Side-chain substitutions in a minibinder against an Enterococcus acetyltransferase

The target is an Enterococcus acetyltransferase of the GNAT family, whose members typically transfer acetyl groups from acetyl-CoA to a substrate.

Target sequence: MKEMKERKIIPCEDADLLAKLYQSVQEVHHQLIPNVFKSFDYEAFRDLLQDLLATETHHFFVAWQKQPCGFIHLKEIELSDTPLMVSQRRLEIEALSVENEYQKQGVGETLLTYAADFAREKQFATLTLNFWAKNQVADFYQRNGFQVERYRACKIL

Starting design, an 80-residue minibinder: GEEEDAENDRKIAALLTAITAVRKAKPDNETVAALFAQAQSSLANFQSNMGGTTDPAERSKIRKRHVRIFAKYLRHMLAQ

Predicted starting complex, target first:
């Protein structure tokens, strides 16, 4: 089928499409960590995305094989120098999701490669993310050249 | 204000004209065609959102948002 042979990564400014693609990653996080992540609300999420699309610091790219098969959401992070920390300028992955019927076909890797190239073009030295321990995605990111830099620990009171 | 809204309406019209021109200039580029289709969907959303409210402040925000979105589509299409 054509979608298996030709994949394109295309910038996206369509809040409705992005909200639909965001549904699966939001539901996974809600199921794993329901005290932190709400169940998916299309209208609320679309409205949030419209605000992010109005910025120059949020970037959305969609993978296509006949139809949308995955997306990546990138955020530019720039933190000023402080007495304790040097300034930071990095590109951060806010979300990466691949539609169920396209999983295990290299779509996630293609999106990560595109994101790294985009980061280099905009002269970011690092591409970063945070992931929740329960999400069990460490092997995927490690295979793609990511190294864990810190842990956030939580004590329930 | 009214003058800012009129300027943003002119910008939107000019951006849509440029988007159409780039699409015509790159007729066989599949990425440009997909970006153009997304811009057309965004235009429909702009028209729907404007028709859905009479609040001048909300209408002004919708204009500003879509000026930025159409400018981004034009930049994406030109980069192809």
């Amino acid at each position: 089928m054509k979608e298996m042979k030709e994949r394109k990564i295309i910038p996206c400014e369509d809040a409705d499409l992005l909200a639909k693609l965001y549904q699966s990653v939001q539901e996974v996080h809600h199921q794993l960590i329901p005290n932190v992540f709400k169940s998916f609300d299309y209208e609320a999420f679309r409205d949030l995305l419209q605000d992010l699309l109005a910025t120059e610091t949020h970037h959305f790219f969609v993978a296509w094989q006949k139809q949308p098969c995955g997306f990546i959401h990138l955020k530019e992070i720039e933190l000023s120098d402080t007495p304790l920390m040097v300034s930071q300028r990095r590109l951060e992955i806010e979300a990466l999701s691949v539609e169920n019927e396209y999983q295990k076909q290299g779509v996630g890797e293609t999106l990560l490669t595109y994101a790294a190239d985009f980061a280099r073009e905009k002269q970011f030295a690092t591409l970063t993310l945070n992931f929740w321990a329960k999400n069990q995605v460490a092997d995927f990111y490690q295979r793609n050249g990511f190294q864990v830099e810190r842990y956030r620990a939580c004590k329930i009171l | 204000g009214e003058e800012e809204d009129a300027e943003n309406d002119r910008k939107i019209a000019a951006l849509l004209t440029a988007i159409t021109a780039v699409r015509k200039a790159k007729p066989d580029n599949e990425t440009v065609a997909a970006l153009f289709a997304q811009a057309q969907s965004s235009l429909a959303n702009f028209q729907s959102n404007m028709g859905g409210t009479t609040d001048p402040a909300e209408r002004s925000k919708i204009r500003k948002r879509h000026v930025r979105i159409f400018a981004k589509y034009l930049r994406h299409m030109l980069a192809q």

The site combines acidic and nonpolar surfaces. On the target, a strand bearing K8, I10 and P11 runs through a loop containing E13 and D14 to a helix carrying D16, with M4 and W64 nearby. Another target helix presents Q50, D51, L53 and A54, followed by a loop with T55 and E56. The binder faces this site with its second and third helices.

All structures and changes in binding described here are computational predictions rather than experimental observations. Each round modifies the best design so far, called the incumbent, and is judged against it. Residues belong to the binder unless marked as the target's.

Round 1. K61R and R68K together give a far higher predicted affinity. In helix 3, K61 has no lasting partner, whereas R61 forms a salt bridge with target D51. Position 68 rests against target A54 either way. In helix 2, Q38 and S41 gain hydrogen bonds to the target's E13 backbone and D14, respectively, while L35 leaves target P11. Arginine's longer reach plausibly helps, although neither substitution is tested alone. Both are carried forward.

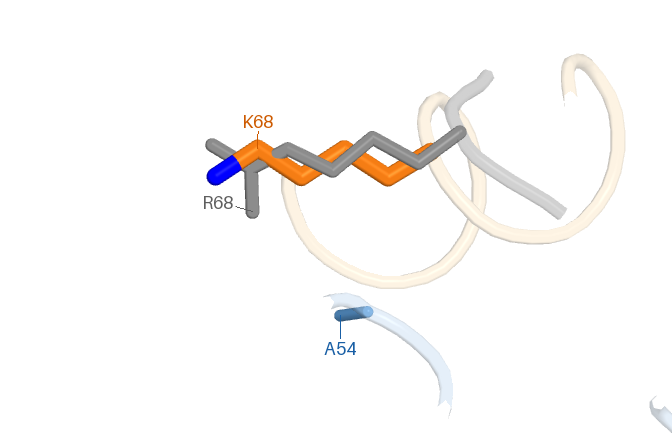
R68K is shown beside target A54, with the old side chain in gray, the new one in orange and the target in blue. Only one of the repeated predictions is pictured each time, with dashes for its possible hydrogen bonds; only those that persist from model to model count as bonds in the text.

Round 2. With R65Q and R75F, predicted affinity is lower. Q65 still lies against target Q50 and A54, but loses the hydrogen bond to target Q50 and replaces the salt bridge to target D51 with a hydrogen bond. F75 gives up the bridge to target E56 and finds no regular partner. Removing two positive charges from helix 3 probably weakens its match to these acids.

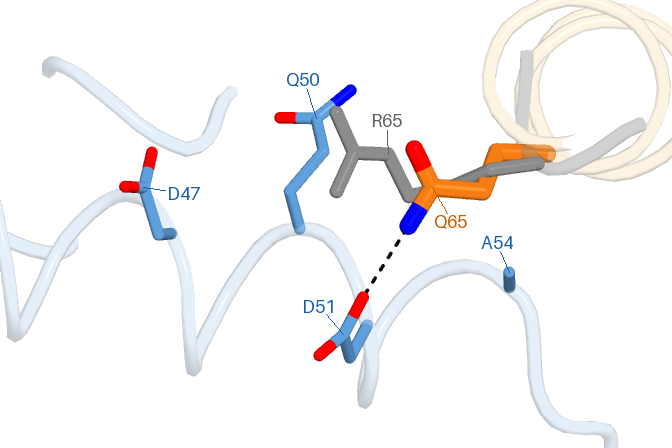
R65Q appears with target D47, Q50, D51 and A54.

Round 3. The helix 2 pair S41K and N49E lowers predicted affinity. S41 hydrogen-bonds to target D14, while K41 forms salt bridges with target D14 and D16. E49 preserves the hydrogen bond to target Q50, but R61 and R65 both lose their bridges to target D51. The new glutamate may compete for those arginines, outweighing anything the lysine adds.

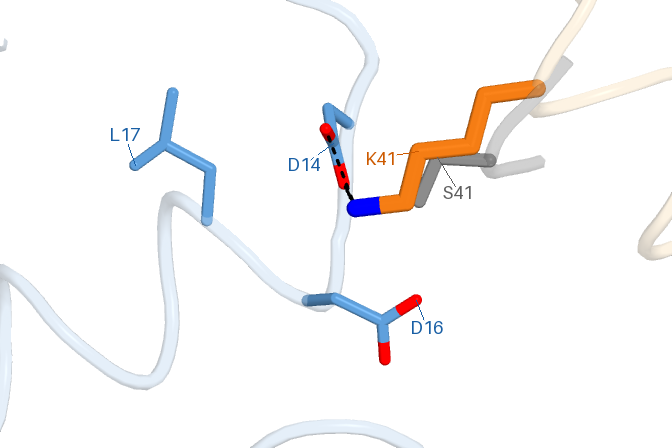
S41K is drawn near target D14, D16 and L17.

Round 4. Q38R with R61K yields a lower predicted affinity. Q38 hydrogen-bonds to the target backbone at P11 and E13; arginine trades these bonds for a salt bridge with target D14 and contact with target W64. K61 only grazes target D51, where R61 forms a salt bridge. Either loss could account for the result, and the incumbent stays.

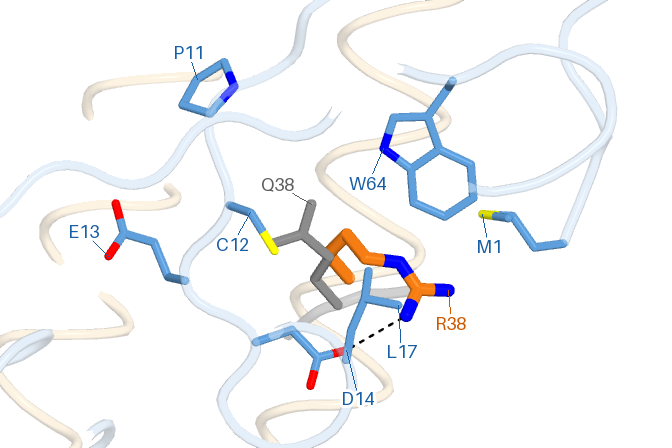
The view of Q38R includes target P11, E13, D14 and W64.

Round 5. After K72Y and H76M, predicted affinity is lower. In the incumbent's helix 3, K72 pairs with target E13 and hydrogen-bonds to the target backbone at L53 and T55, while H76 also bonds to target E13. The variant binds in a different modelled pose, with Y72 along target P11 to D14 and M76 against target I10. The shift suggests that the original polar pair helps position the binder.

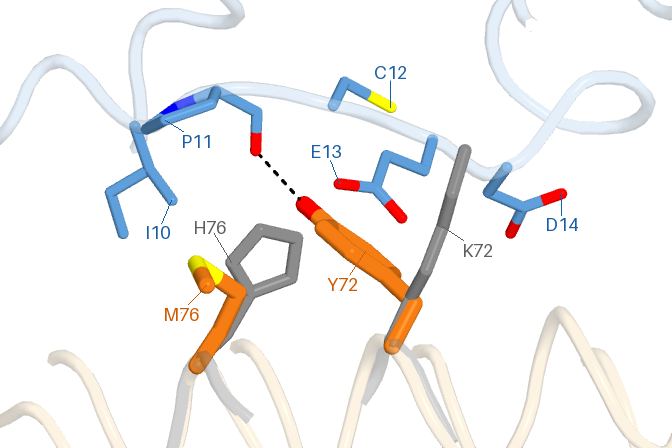
K72Y and H76M are shown by target I10 to D14, with the old binder superposed on the new pose.

Round 6. The single substitution A34I makes predicted affinity higher. Alanine in helix 2 scarcely reaches target I10, whereas isoleucine nestles against target M4, I10 and W64. The larger branched side chain probably shields more of this nonpolar patch from water. H66 also gains a hydrogen bond to target Q50, and Q38 loses its bond to the target's P11 backbone. The variant becomes the incumbent.

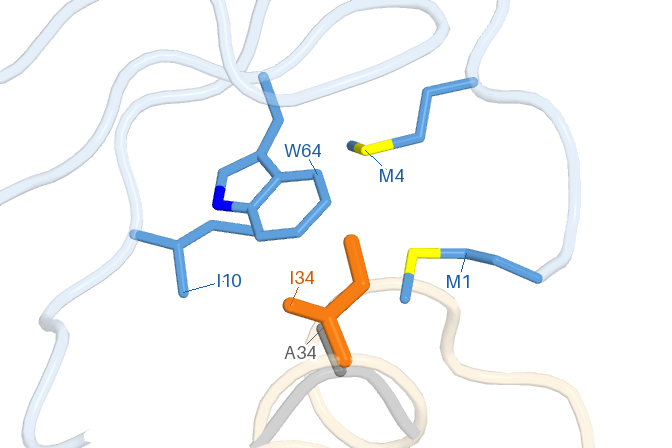
A34I is seen among target M1, M4, I10 and W64.

Round 7. T31V leaves predicted affinity about the same. Threonine and valine are similar in shape, and both touch target I10 from helix 2. New contacts of E30 with target M4 and R65 with target D51 bring no clear benefit, so the incumbent is retained.

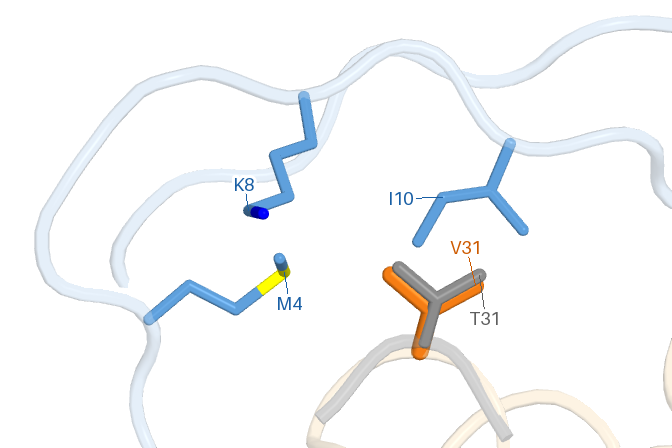
T31V appears alongside target M4, K8 and I10.

Round 8. When T31V is combined with Y73I, predicted affinity is higher. V31 now touches target K8 as well as I10. In helix 3, I73 keeps contact with target E13 but lacks tyrosine's hydrogen bonds to the target backbone at E13 and D14. Meanwhile Q38 regains its bond to target P11, S41 adds one to target D16, and R65 settles against target D51. Since T31V alone is neutral, the gain points to Y73I or the combination; a smaller side chain at 73 may let the interface close more snugly. Both substitutions are kept.

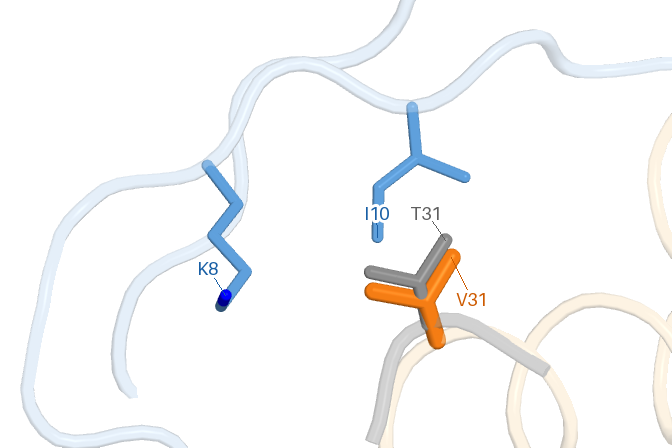
T31V is pictured with target K8 and I10.

Round 9. S41G and K68I result in a lower predicted affinity. Glycine loses serine's hydrogen bonds to target D14 and D16, and generally destabilizes helices. I68 meets target A54 as lysine does, but H66 loses its bond to target Q50, and I69 its contact there. The missing hydroxyl is a plausible cause, though K68I may share the cost.

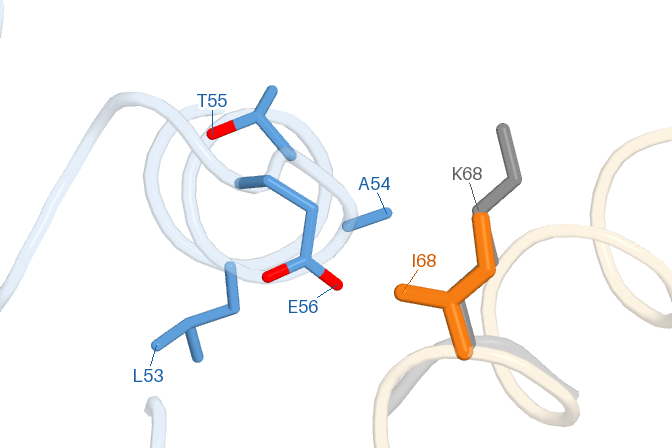
K68I is shown opposite target L53, A54, T55 and E56.

Round 10. With S41N, predicted affinity is essentially unchanged. Asparagine hydrogen-bonds only to target D16, but lies against both target D14 and D16. The added contact may offset the lost bond, and serine stays.

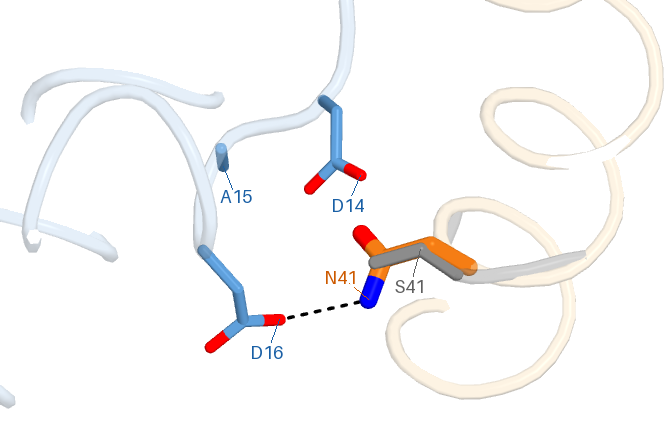
S41N is drawn with target D14, A15 and D16.

Round 11. Pairing N49E with K68L lowers predicted affinity. E49 keeps the hydrogen bond to target Q50, and L68 touches target T55 in addition to A54. However, R61 loses its bridge to target D51, and R65 its hydrogen bond to target Q50. The resemblance to round 3 suggests that a negative charge at 49 disturbs these arginines, although neither round isolates it.

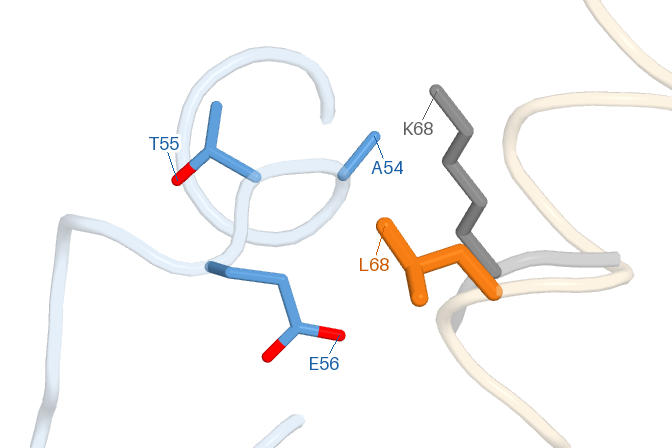
K68L appears next to target A54, T55 and E56.

Round 12. N45L has no appreciable effect on predicted affinity. This helix 2 position exchanges a hydrogen bond to target D16 for packing against target R46 and Q50, and S41 also loses its bond to target D16. The gains and losses seem to balance, and the substitution is not adopted.

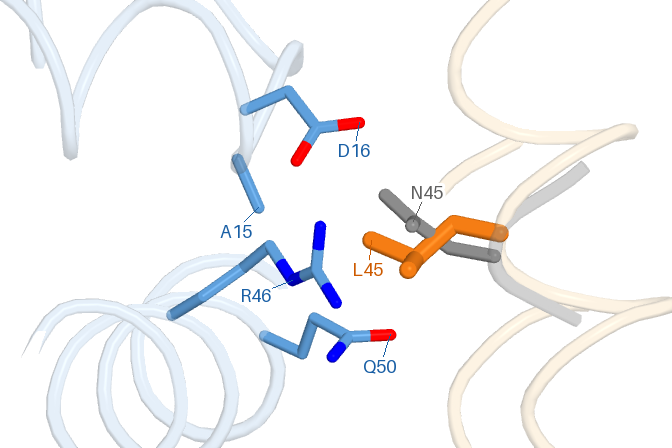
N45L is seen with target A15, D16, R46 and Q50.

Round 13. Under E30D and S41N, predicted affinity holds roughly level. E30 in helix 2 leans on target M4, while the shorter aspartate only brushes target M1, K2 and M4. N41 behaves as in round 10. The contact at position 30 therefore appears to contribute little, and the incumbent stands.

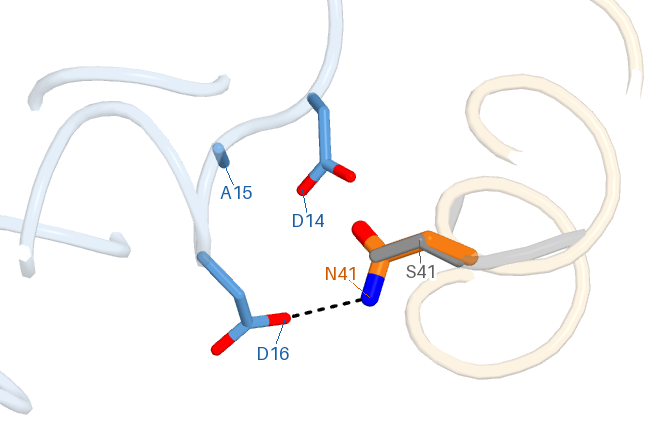
Target D14, A15 and D16 accompany this view of S41N.

Round 14. Q38H with S41Q gives a far lower predicted affinity. H38 retains the hydrogen bond to the target backbone at E13 but not at P11. Q41 makes the same contacts as the tolerated N41, which casts suspicion on position 38, where a rigid ring may be unable to reproduce glutamine's two bonds. The extra length at 41 could also contribute.

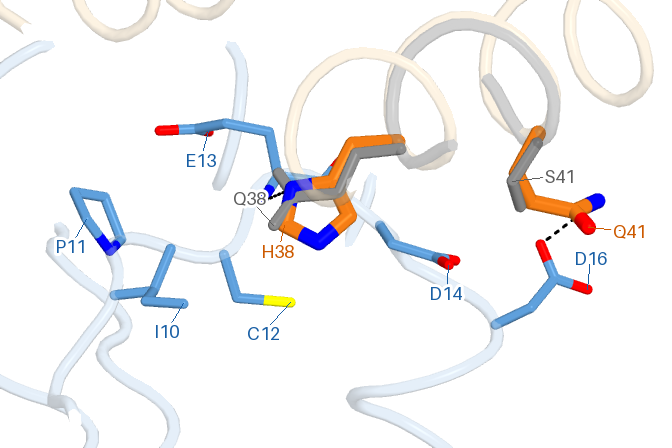
Q38H and S41Q are shown along target I10 to D14 and D16.

Round 15. N45R and K72R leave predicted affinity much as it is. R45 replaces a hydrogen bond to target D16 with a salt bridge, but sits near the positive target R46. R72 preserves lysine's interactions, adding a bridge to target E56 and a bond to the target's H58 backbone. Charge repulsion, together with lost bonds from S41 to target D16 and H66 to target Q50, may cancel these gains. Neither substitution is kept.

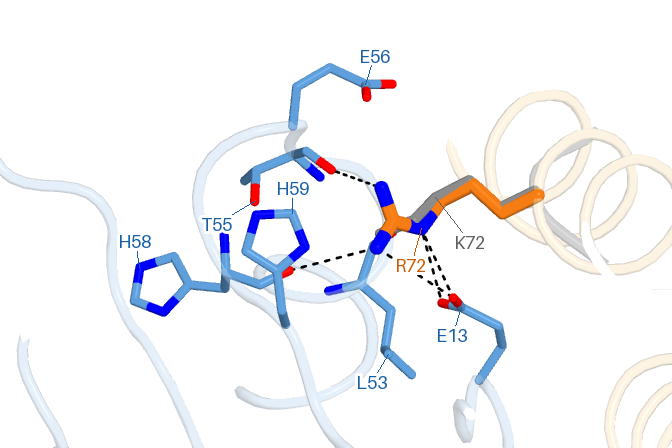
K72R is drawn among target E13, L53, T55, E56 and H58.

Round 16. With R61K and H76K, predicted affinity is far lower. K61 no longer engages target D51. K76 stays against target P11 and converts histidine's hydrogen bond with target E13 into a salt bridge, but loses the packing there. L35 also parts from target I10, and H66 loses its bond to target Q50. Losing R61 probably matters, as in round 4, and lysine may be a poor replacement for the histidine ring.

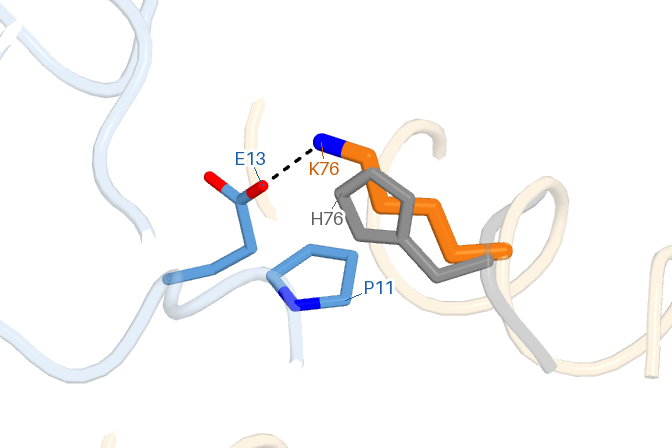
H76K appears with target P11 and E13.

Round 17. V31Q alone lowers predicted affinity. Glutamine touches target K8 and I10 just as valine does, so the contacts do not explain the difference. Because threonine and valine perform alike in round 7, a compact, branched shape may matter here more than polarity.

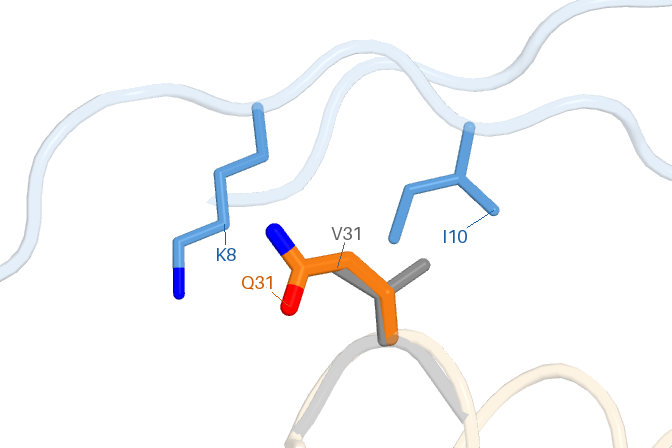
V31Q is pictured beside target K8 and I10.

Round 18. D28H and Q38M produce a far lower predicted affinity. Position 28 lies in a loop and has no persistent target partner in either form. M38 keeps contact with target C12 and D14 but loses both hydrogen bonds to the target backbone, while H66 loses its bond to target Q50. The missing amide is the likelier cause, although an indirect effect of D28H cannot be excluded. The incumbent is retained.

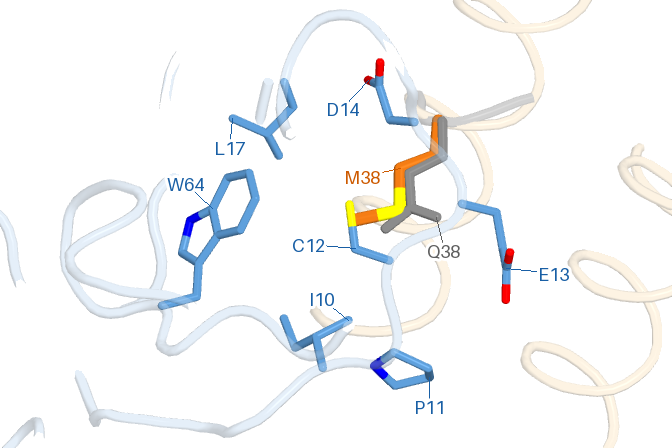
Q38M is shown with target I10 to D14, L17 and W64.

The best design of the series is the incumbent from round 8. It carries T31V, A34I, K61R, R68K and Y73I, its interface is modelled with confidence, and its predicted affinity is far higher than that of the starting design.

Final sequence: GEEEDAENDRKIAALLTAITAVRKAKPDNEVVAILFAQAQSSLANFQSNMGGTTDPAERSRIRKRHVKIFAKILRHMLAQ

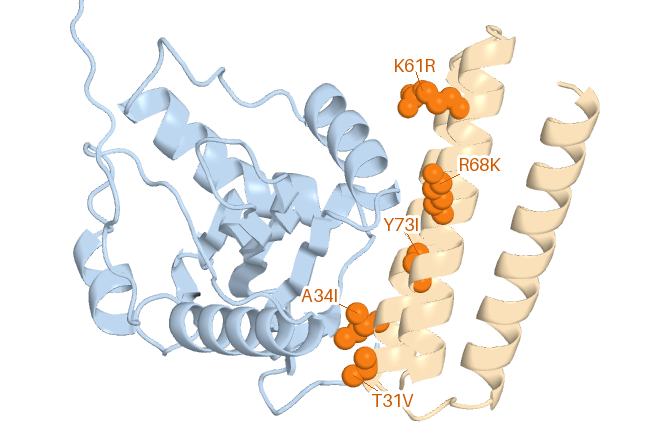
The whole final complex shows the target in pale blue and the binder in pale orange, with side chains that differ from the start as orange spheres.

Against this target, the predictions favor a helix 2 that is nonpolar near the target's strand and polar along its acidic loop. Isoleucine at 34, the clearest individual gain, covers target M4, I10 and W64, flanked by a compact valine at 31 and by L35. Glutamine is preferred at 38, where it bonds to the target backbone; every variant replacing it fares worse, though each carries a second substitution. A small polar residue, serine or asparagine, suits position 41, while 30 and 45 tolerate change.

On helix 3, the predictions favor positive side chains that reach particular acids: R61 and R65 for target D51, R75 for target E56, and lysine, or possibly arginine, at 72 for target E13 and the nearby backbone. H76, I73 and K68 complete the preferred face. Adding a salt bridge does not reliably raise predicted affinity when existing interactions are lost in exchange. The models argue against glutamine at 31 and, on the less direct evidence of paired substitutions, against glycine at 41, glutamate at 49, lysine at 61 and uncharged replacements for the basic residues of helix 3 that face the target.